# Tuning a nanobody against a bacterial BON domain protein

The starting design was a 120-residue nanobody that sat against a mostly helical face of a bacterial BON domain-containing protein.

Target sequence: MAVDDKLINVRVDQIFVRRGVDTTKLNYSTAKGSVTITGFLKGRSKTAEPKSNTDMKQIDYMIRKIPNVKGVVWNLQNWRKDGATWKKIMSAKEQFGEGG

Starting nanobody: DVQLVESGGGLVQAGGSLGLSCAASGTSAKNYLMGWYRQAPGKQREMVATSSTRGLTAYADSAKGRFTISRDNAKNTVYLQMNSLKPEDTAVYYCNYEYIDDDGDTENYWGQGTQVTVSS

Backbone model:
């Protein structure tokens, strides 16, 4: 991984931390400026969790502003980008209760 | 605004070690990057190591395996342990504080720099 790619990963991490995201549920890697984000997008608390299309667009925008980022590929378990619109995908766990 | 106080530079023989530290003050932010850059005479300033709030790190290839960045968030302080120093590590080392706001805009603050000189 080139130095620029590693610095991109650190800045991606900082963006998620700023947004209150539980980064232990995500994996992000960067190769030649292409950022790939996988996993499960959850907040560290329910109030911090991204909930809307607007929230997801803002996070995507912030990541794309990072110097040397050429593109962002999202492969999340609980969100999908459908054209220009983000839609939350309810997991079986979320639909049938995790408990309390 | 953010003030950065660096310490720990000096003169050391090749193969030796130095520890740098940098404390940030004047910030109420909880989430920021801290790191170390260096600049040798006639060269551009280059990243040496940087750390996110939760401790995800990036290292320059020249530093990897020899240098270790760490931070103490309770003290707003970042450290750089430099081992196996070489004459080519001779530079002014600058502490960096980077804040990324909700619009993705960055603010960068820099220390005054501390000289590290590695003699052969």
């Amino acid at each position: 991984m080139a130095v620029d790619d590693k610095l991109i990963n650190v800045r991606v991490d900082q963006i998620f931390v700023r947004r209150g995201v539980d980064t232990t549920k995500l994996n992000y890697s960067t190769a030649k400026g292409s950022v790939t984000i996988t996993g499960f997008l959850k907040g560290r608390s329910k109030t911090a969790e991204p909930k809307s299309n607007t929230d997801m667009k803002q996070i995507d925008y912030m990541i794309r502003k990072i110097p040397n980022v050429k593109g962002v590929v999202w492969n999340l378990q609980n969100w999908r980008k459908d054209g220009a619109t983000w839609k939350k995908i309810m997991s079986a766990k979320e639909q049938f209760g995790e408990g309390g | 605004d953010v003030q950065l106080v660096e310490s720990g530079g000096g003169l050391v023989q090749a193969g030796g070690s130095l520890g740098l530290s940098c404390a940030a003050s004047g910030t109420s932010a909880k989430n920021y990057l801290m790191g170390w850059y260096r600049q040798a005479p006639g060269k551009q300033r280059e990243m040496v190591a940087t750390s996110s709030t939760r401790g995800l790190t990036a290292y320059a290839d020249s530093a990897k395996g020899r240098f270790t960045i760490s931070r103490d968030n309770a003290k707003n302080t970042v450290y750089l342990q430099m081992n196996s120093l070489k004459p080519e590590d001779t530079a002014v080392y600058y502490c960096n504080y980077e804040y990324i706001d909700d619009d993705g805009d960055t603010e960068n603050y820099w220390g005054q720099g501390t000289q590290v000189t590695v003699s052969s």

Every structure here was computed, and every binding outcome was inferred from those models rather than measured. Residues are numbered sequentially along each chain, not by an antibody scheme.

The nanobody's CDR2 loop lay along target residues K6, L7, V10, D13 and Q14, with binder R54 forming a salt bridge to D13. In CDR1, L33 rested against target Q14. CDR3 set I100 against target R11, Q14 and I15, while its acidic E98, D102 and D105 paired with target R11, R18 and K65, respectively.

Each variant was made from the parent sequence, meaning the best design up to that point, and compared with it.

## 1. L33S

Binder L33, which leaned on target Q14, became a small, polar serine. Predicted binding was about the same, and the parent sequence stayed. Serine still reached Q14, which gained a contact with binder S52 and lost one with I100. The neighbouring residues appeared to accommodate the smaller side chain.

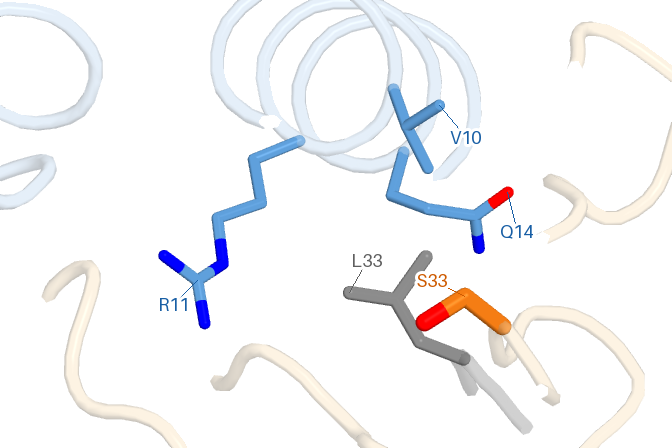
L33S beside target V10, R11 and Q14, with the old side chain in gray, the new one in orange and target residues in blue. Throughout, dashed lines are the polar contacts of just the one model drawn; the text follows the consensus of the predictions, so the two can differ.

## 2. T106I

In CDR3, T106 had no steady contact with the target and was changed to isoleucine. The mutation was predicted to boost binding, and it joined the parent sequence.

I106 settled against target R11 and the loop residue P67. Elsewhere, binder Y59 gained a backbone hydrogen bond to target K6, while binder T50 eased away from target L7. Isoleucine replaces threonine's hydroxyl with a larger hydrocarbon group, which probably suited the proline ring and the nonpolar stem of the arginine.

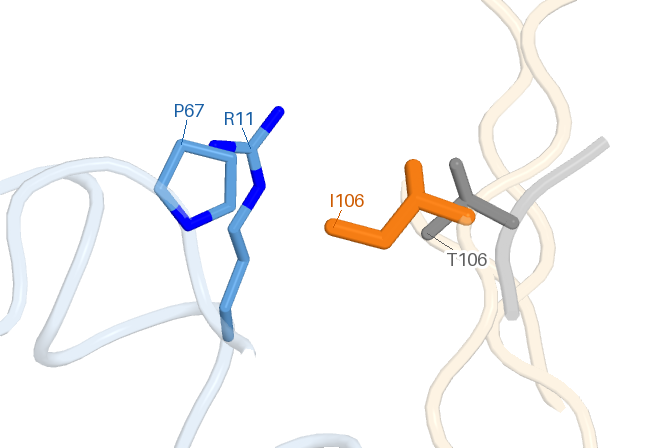
T106I with target R11 and P67.

## 3. Y32N

Asparagine replaced CDR1's Y32, which only grazed target Q14. This was expected to neither help nor hurt, and it was not kept. N32 made a backbone hydrogen bond to Q14, and binder N31 met target V17. However, CDR2 lost hydrogen bonds to target D13 and Q14, along with T50's contact with target V10, so gains and losses may have cancelled.

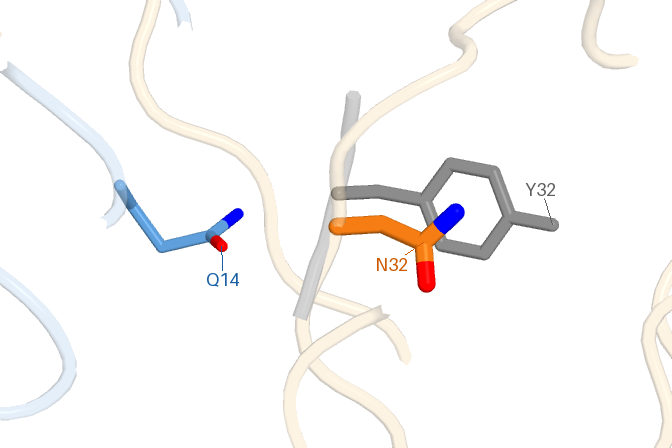
Y32N next to target Q14.

## 4. I106G

Binder I106, lying against target R11 and P67, was cut back to glycine. The change was predicted to diminish binding sharply, so isoleucine stayed.

Glycine held no steady target contact, and target K6 lost both its backbone hydrogen bond with binder Y59 and a salt bridge with binder D61. Together with variant 2, this suggested that nonpolar bulk mattered at position 106. Glycine's flexibility may also have loosened the loop.

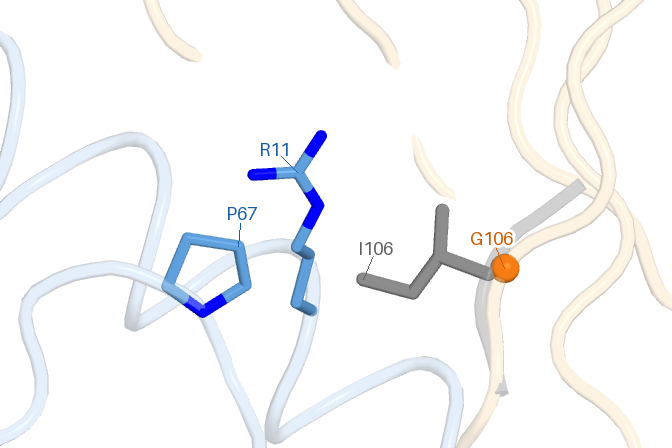
I106G with target R11 and P67.

## 5. D103Y

CDR3's D103, linked to target K65 by a backbone hydrogen bond, became tyrosine. The prediction hardly moved, leaving the parent sequence in place. Y103 kept the same bond. A contact made through the main chain can survive a change of side chain, which probably explained the tolerance.

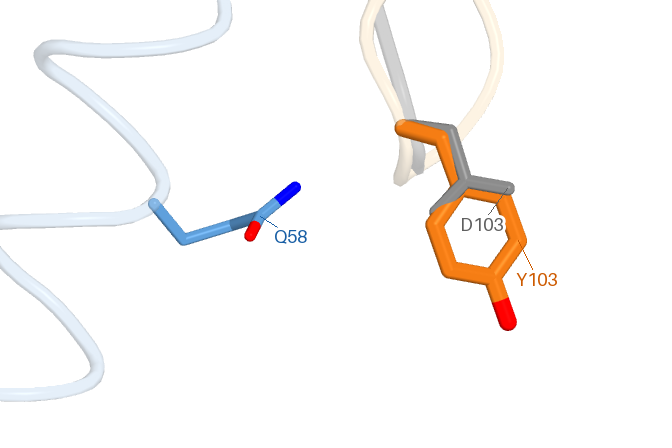
D103Y near target Q58.

## 6. N31P and A58V

This variant put proline at binder N31, which brushed target Q14, V17 and R18, and valine at binder A58, which touched target K6. The pair left predicted binding roughly level and was set aside.

P31 lay against target V17 and R18, and V58 spanned target K6 and V10. However, binder K30 came up against the similarly charged R18, and CDR2 lost the same contacts as in variant 3. Added packing may have been offset by these costs, though the separate effects of the mutations were unresolved.

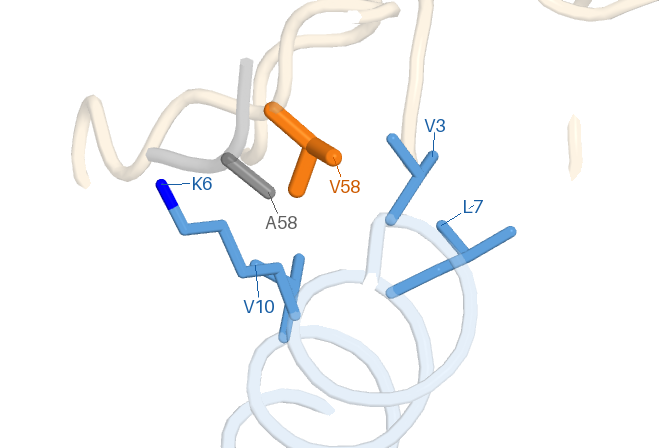
A58V among target V3, K6, L7 and V10.

## 7. S52P

In CDR2, S52 sat against target D13 and hydrogen-bonded to it. Replacing it with proline was expected to make little difference, and serine was retained.

Proline, which has no hydroxyl, rested on target Q14 instead. Binder T53 lost its hydrogen bonds to Q14, while binder R54 and L56 gained backbone bonds to Q14 and D13, respectively. R54 also lost its packing against D13 and neared the positive target R44. The loop seemed to have found a different but comparable fit.

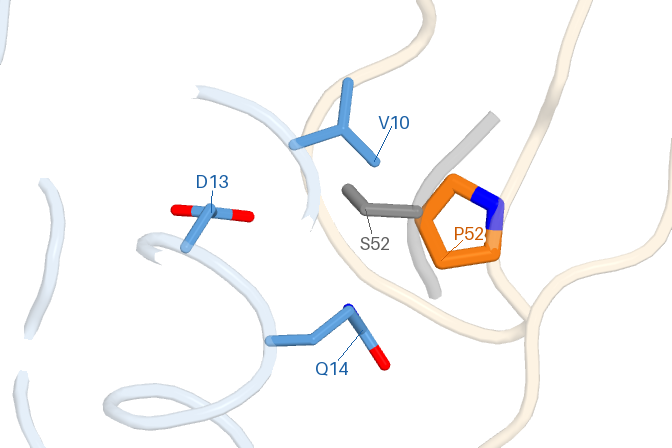
S52P alongside target V10, D13 and Q14.

## 8. E107Y

CDR3's E107, which had no lasting target contact, was swapped for tyrosine. Modelled binding held steady, and the mutation was dropped. The tyrosine found no partner either, so even next door to I106, a large ring apparently had nothing to cover.

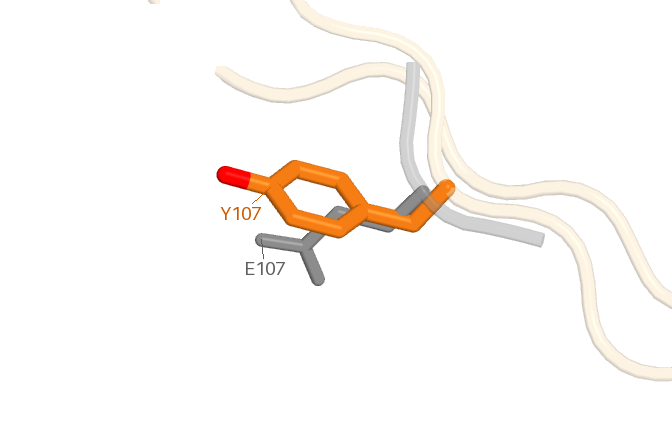
E107Y, with no target residue close enough to be drawn.

## 9. A58V and N108Q

Binder A58, in contact with target K6, became valine, and binder N108, without a steady target contact, became glutamine. Together they were expected to help, and both entered the parent sequence.

V58 reached target V10 as well as K6, Q108 skimmed target R11, and binder N31 settled against target V17. CDR2 again gave up the contacts lost in variant 3. Valine's extra methyl groups plausibly covered the helix better. Still, A58V had brought no gain alongside N31P, and neither mutation was tested alone, so the credit belonged to the pair.

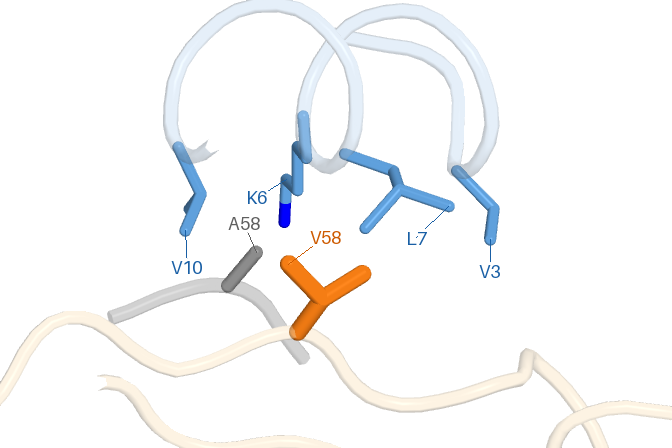
A58V facing target V3, K6, L7 and V10.

## 10. Y32N

On the updated parent sequence, binder Y32 still made only glancing contact with target Q14, and it was again changed to asparagine. No real shift in binding was predicted, so tyrosine remained. N32 touched Q14 just as lightly, consistent with a position that contributed little directly.

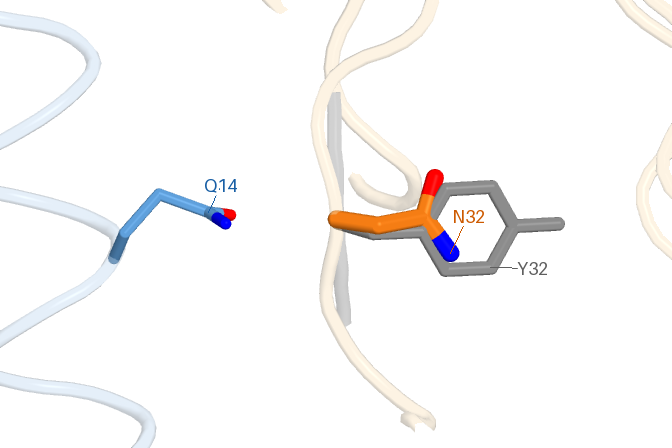
Y32N beside target Q14.

## 11. A29V and Y32N

Two CDR1 mutations came together: valine for A29, which had no steady target contact, and asparagine for Y32, at the fringe of target Q14. The combination was expected to hurt badly and was discarded.

Neither new side chain gained a contact. Binder N31 lost its hold on target V17, and binder D102 lost its salt bridge to target R18, although binder Y99 now lay against that arginine. Since Y32N alone had been neutral, suspicion fell on A29V or on an interaction between the two.

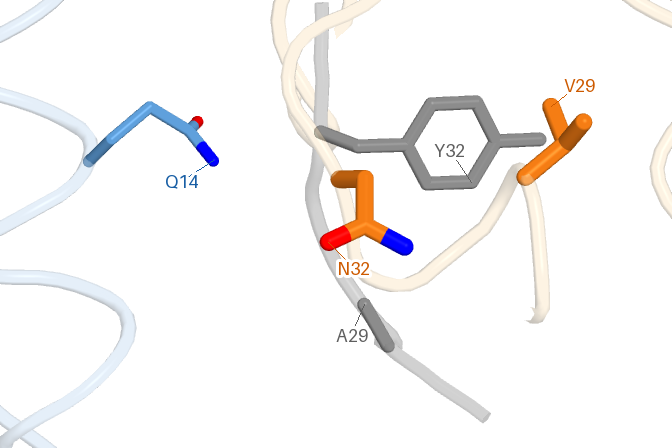
Y32N and A29V, with target Q14.

## 12. D103Y and E107I

In CDR3, tyrosine replaced D103, with its backbone bond to target K65, and isoleucine replaced E107, which had no steady partner. Predicted binding was essentially unchanged, and neither was carried forward. The K65 bond persisted and I107 stayed clear of the target. Binder D102 lost its backbone hydrogen bond to target Q58, apparently at little cost.

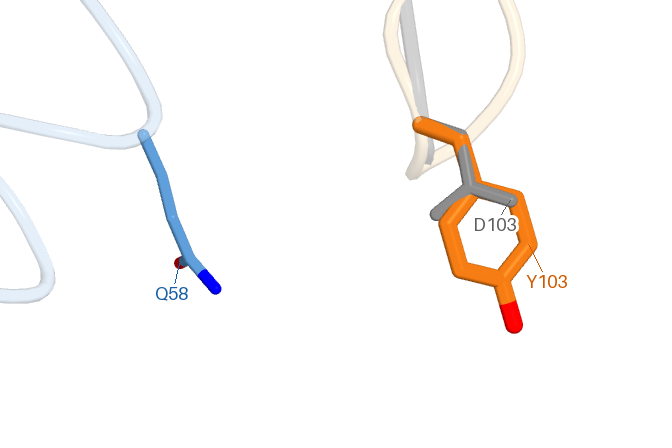
D103Y with target Q58.

## 13. N31Q and G104V

Binder N31, which touched target V17 and made a backbone hydrogen bond to target Q14, became glutamine. Binder G104, just brushing target M62 and K65, became valine. This variant was predicted to diminish binding greatly, and the parent sequence stood.

Q31 kept the V17 contact but not the hydrogen bond, while V104 pressed against M62 and K65. The lost bond may have mattered, or valine may have strained a loop shape that needed glycine's freedom. The contacts could not separate these explanations.

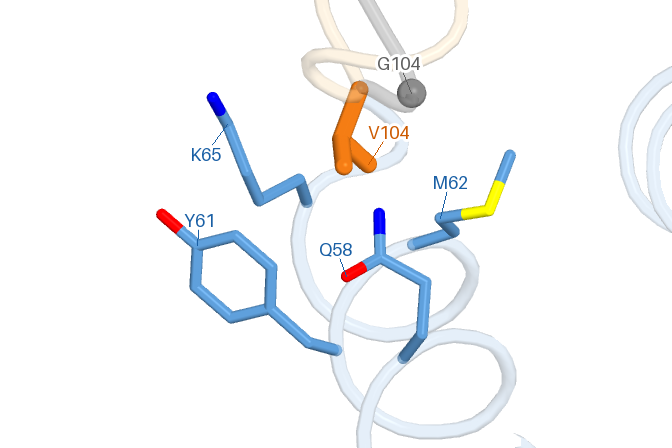
G104V near target Q58, Y61, M62 and K65.

## 14. D103Y

Binder D103, still bonded through the backbone to target K65, was changed to tyrosine on its own. The expected effect was negligible, and aspartate stayed. As in variant 12, the K65 bond survived while the one between binder D102 and target Q58 disappeared, again suggesting that the latter was dispensable.

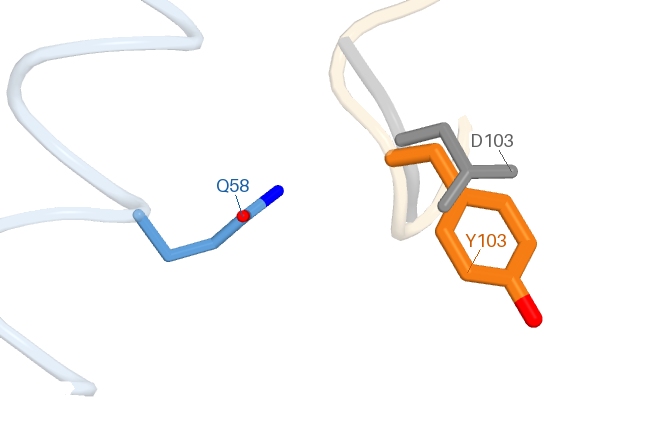
D103Y beside target Q58.

## 15. A29V

Valine alone replaced CDR1's A29, which lacked any steady target contact. The mutation was predicted to diminish binding, though less severely than the pair in variant 11, and it was rejected.

V29 did not engage the target either. Binder T50 gained a contact with target L7, but binder N31 again slipped from target V17, and binder D102 again lost its salt bridge to target R18. The effect therefore looked indirect, with the branched side chain perhaps shifting CDR1 and the way the nanobody sat.

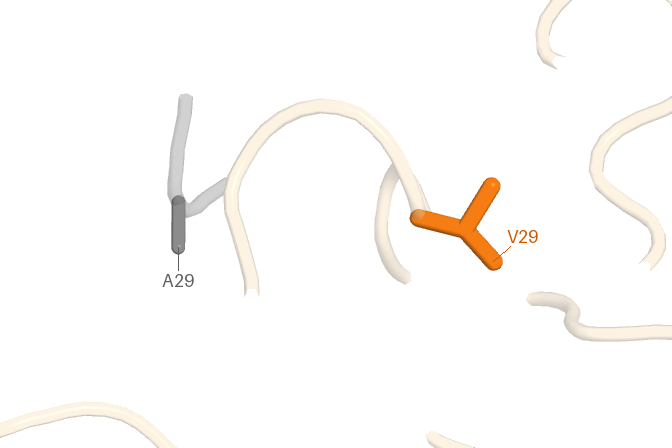
A29V, with the old binder laid onto the new pose and no target residue close enough to be drawn.

## 16. T50V

CDR2's T50, in faint contact with target L7, became the similarly shaped but nonpolar valine. Binding was predicted to stay much as it was, so threonine was kept. V50 also only grazed L7, probably because removing the hydroxyl added no reach.

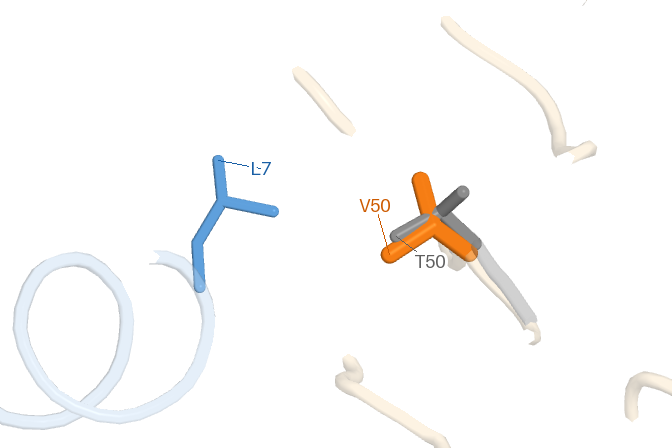
T50V next to target L7.

## The best design

The best design was variant 9, carrying A58V, T106I and N108Q. It was predicted to bind better than the starting nanobody, and its interface was modelled with confidence.

Final nanobody: DVQLVESGGGLVQAGGSLGLSCAASGTSAKNYLMGWYRQAPGKQREMVATSSTRGLTVYADSAKGRFTISRDNAKNTVYLQMNSLKPEDTAVYYCNYEYIDDDGDIEQYWGQGTQVTVSS

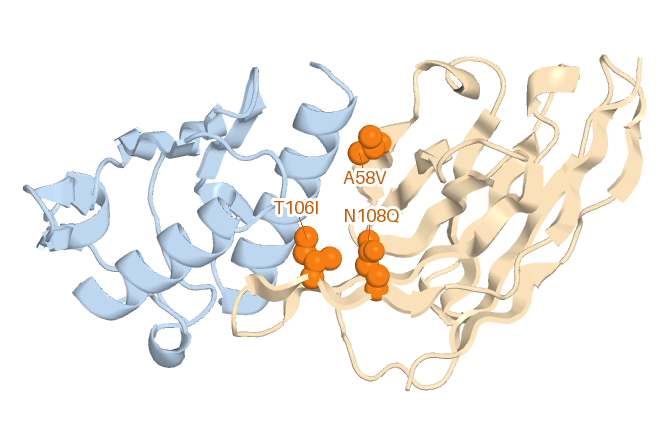
The whole final complex, with the target in pale blue, the binder in pale orange and the side chains that differ from the start as orange spheres.

## What this target wants from a binder

The predictions favored nonpolar packing bordered by complementary charges. The clearest case was binder position 106, where isoleucine against target R11 and P67 outperformed threonine and far outperformed glycine. Binder L33, L56 and V58 gathered around target V10, and binder I100 covered target R11 and I15. Valine at 58 was favored in combination with glutamine at 108.

Acidic binder residues at 98, 102 and 105 met target R11, R18 and K65, while binder R54 met target D13. These pairs featured in both the starting and final models, although none of those binder positions was mutated.

The models also favored keeping alanine at binder position 29, where valine twice coincided with losing the salt bridge to target R18. They disfavored N31Q with G104V, despite the added packing at 104. The single mutations tried at binder positions 32, 33, 50, 52, 103 and 107 were tolerated but gained nothing. Overall, the predictions favored nonpolar side chains that could reach the target while leaving the salt bridges and the loops' small alanine 29 and glycine 104 undisturbed.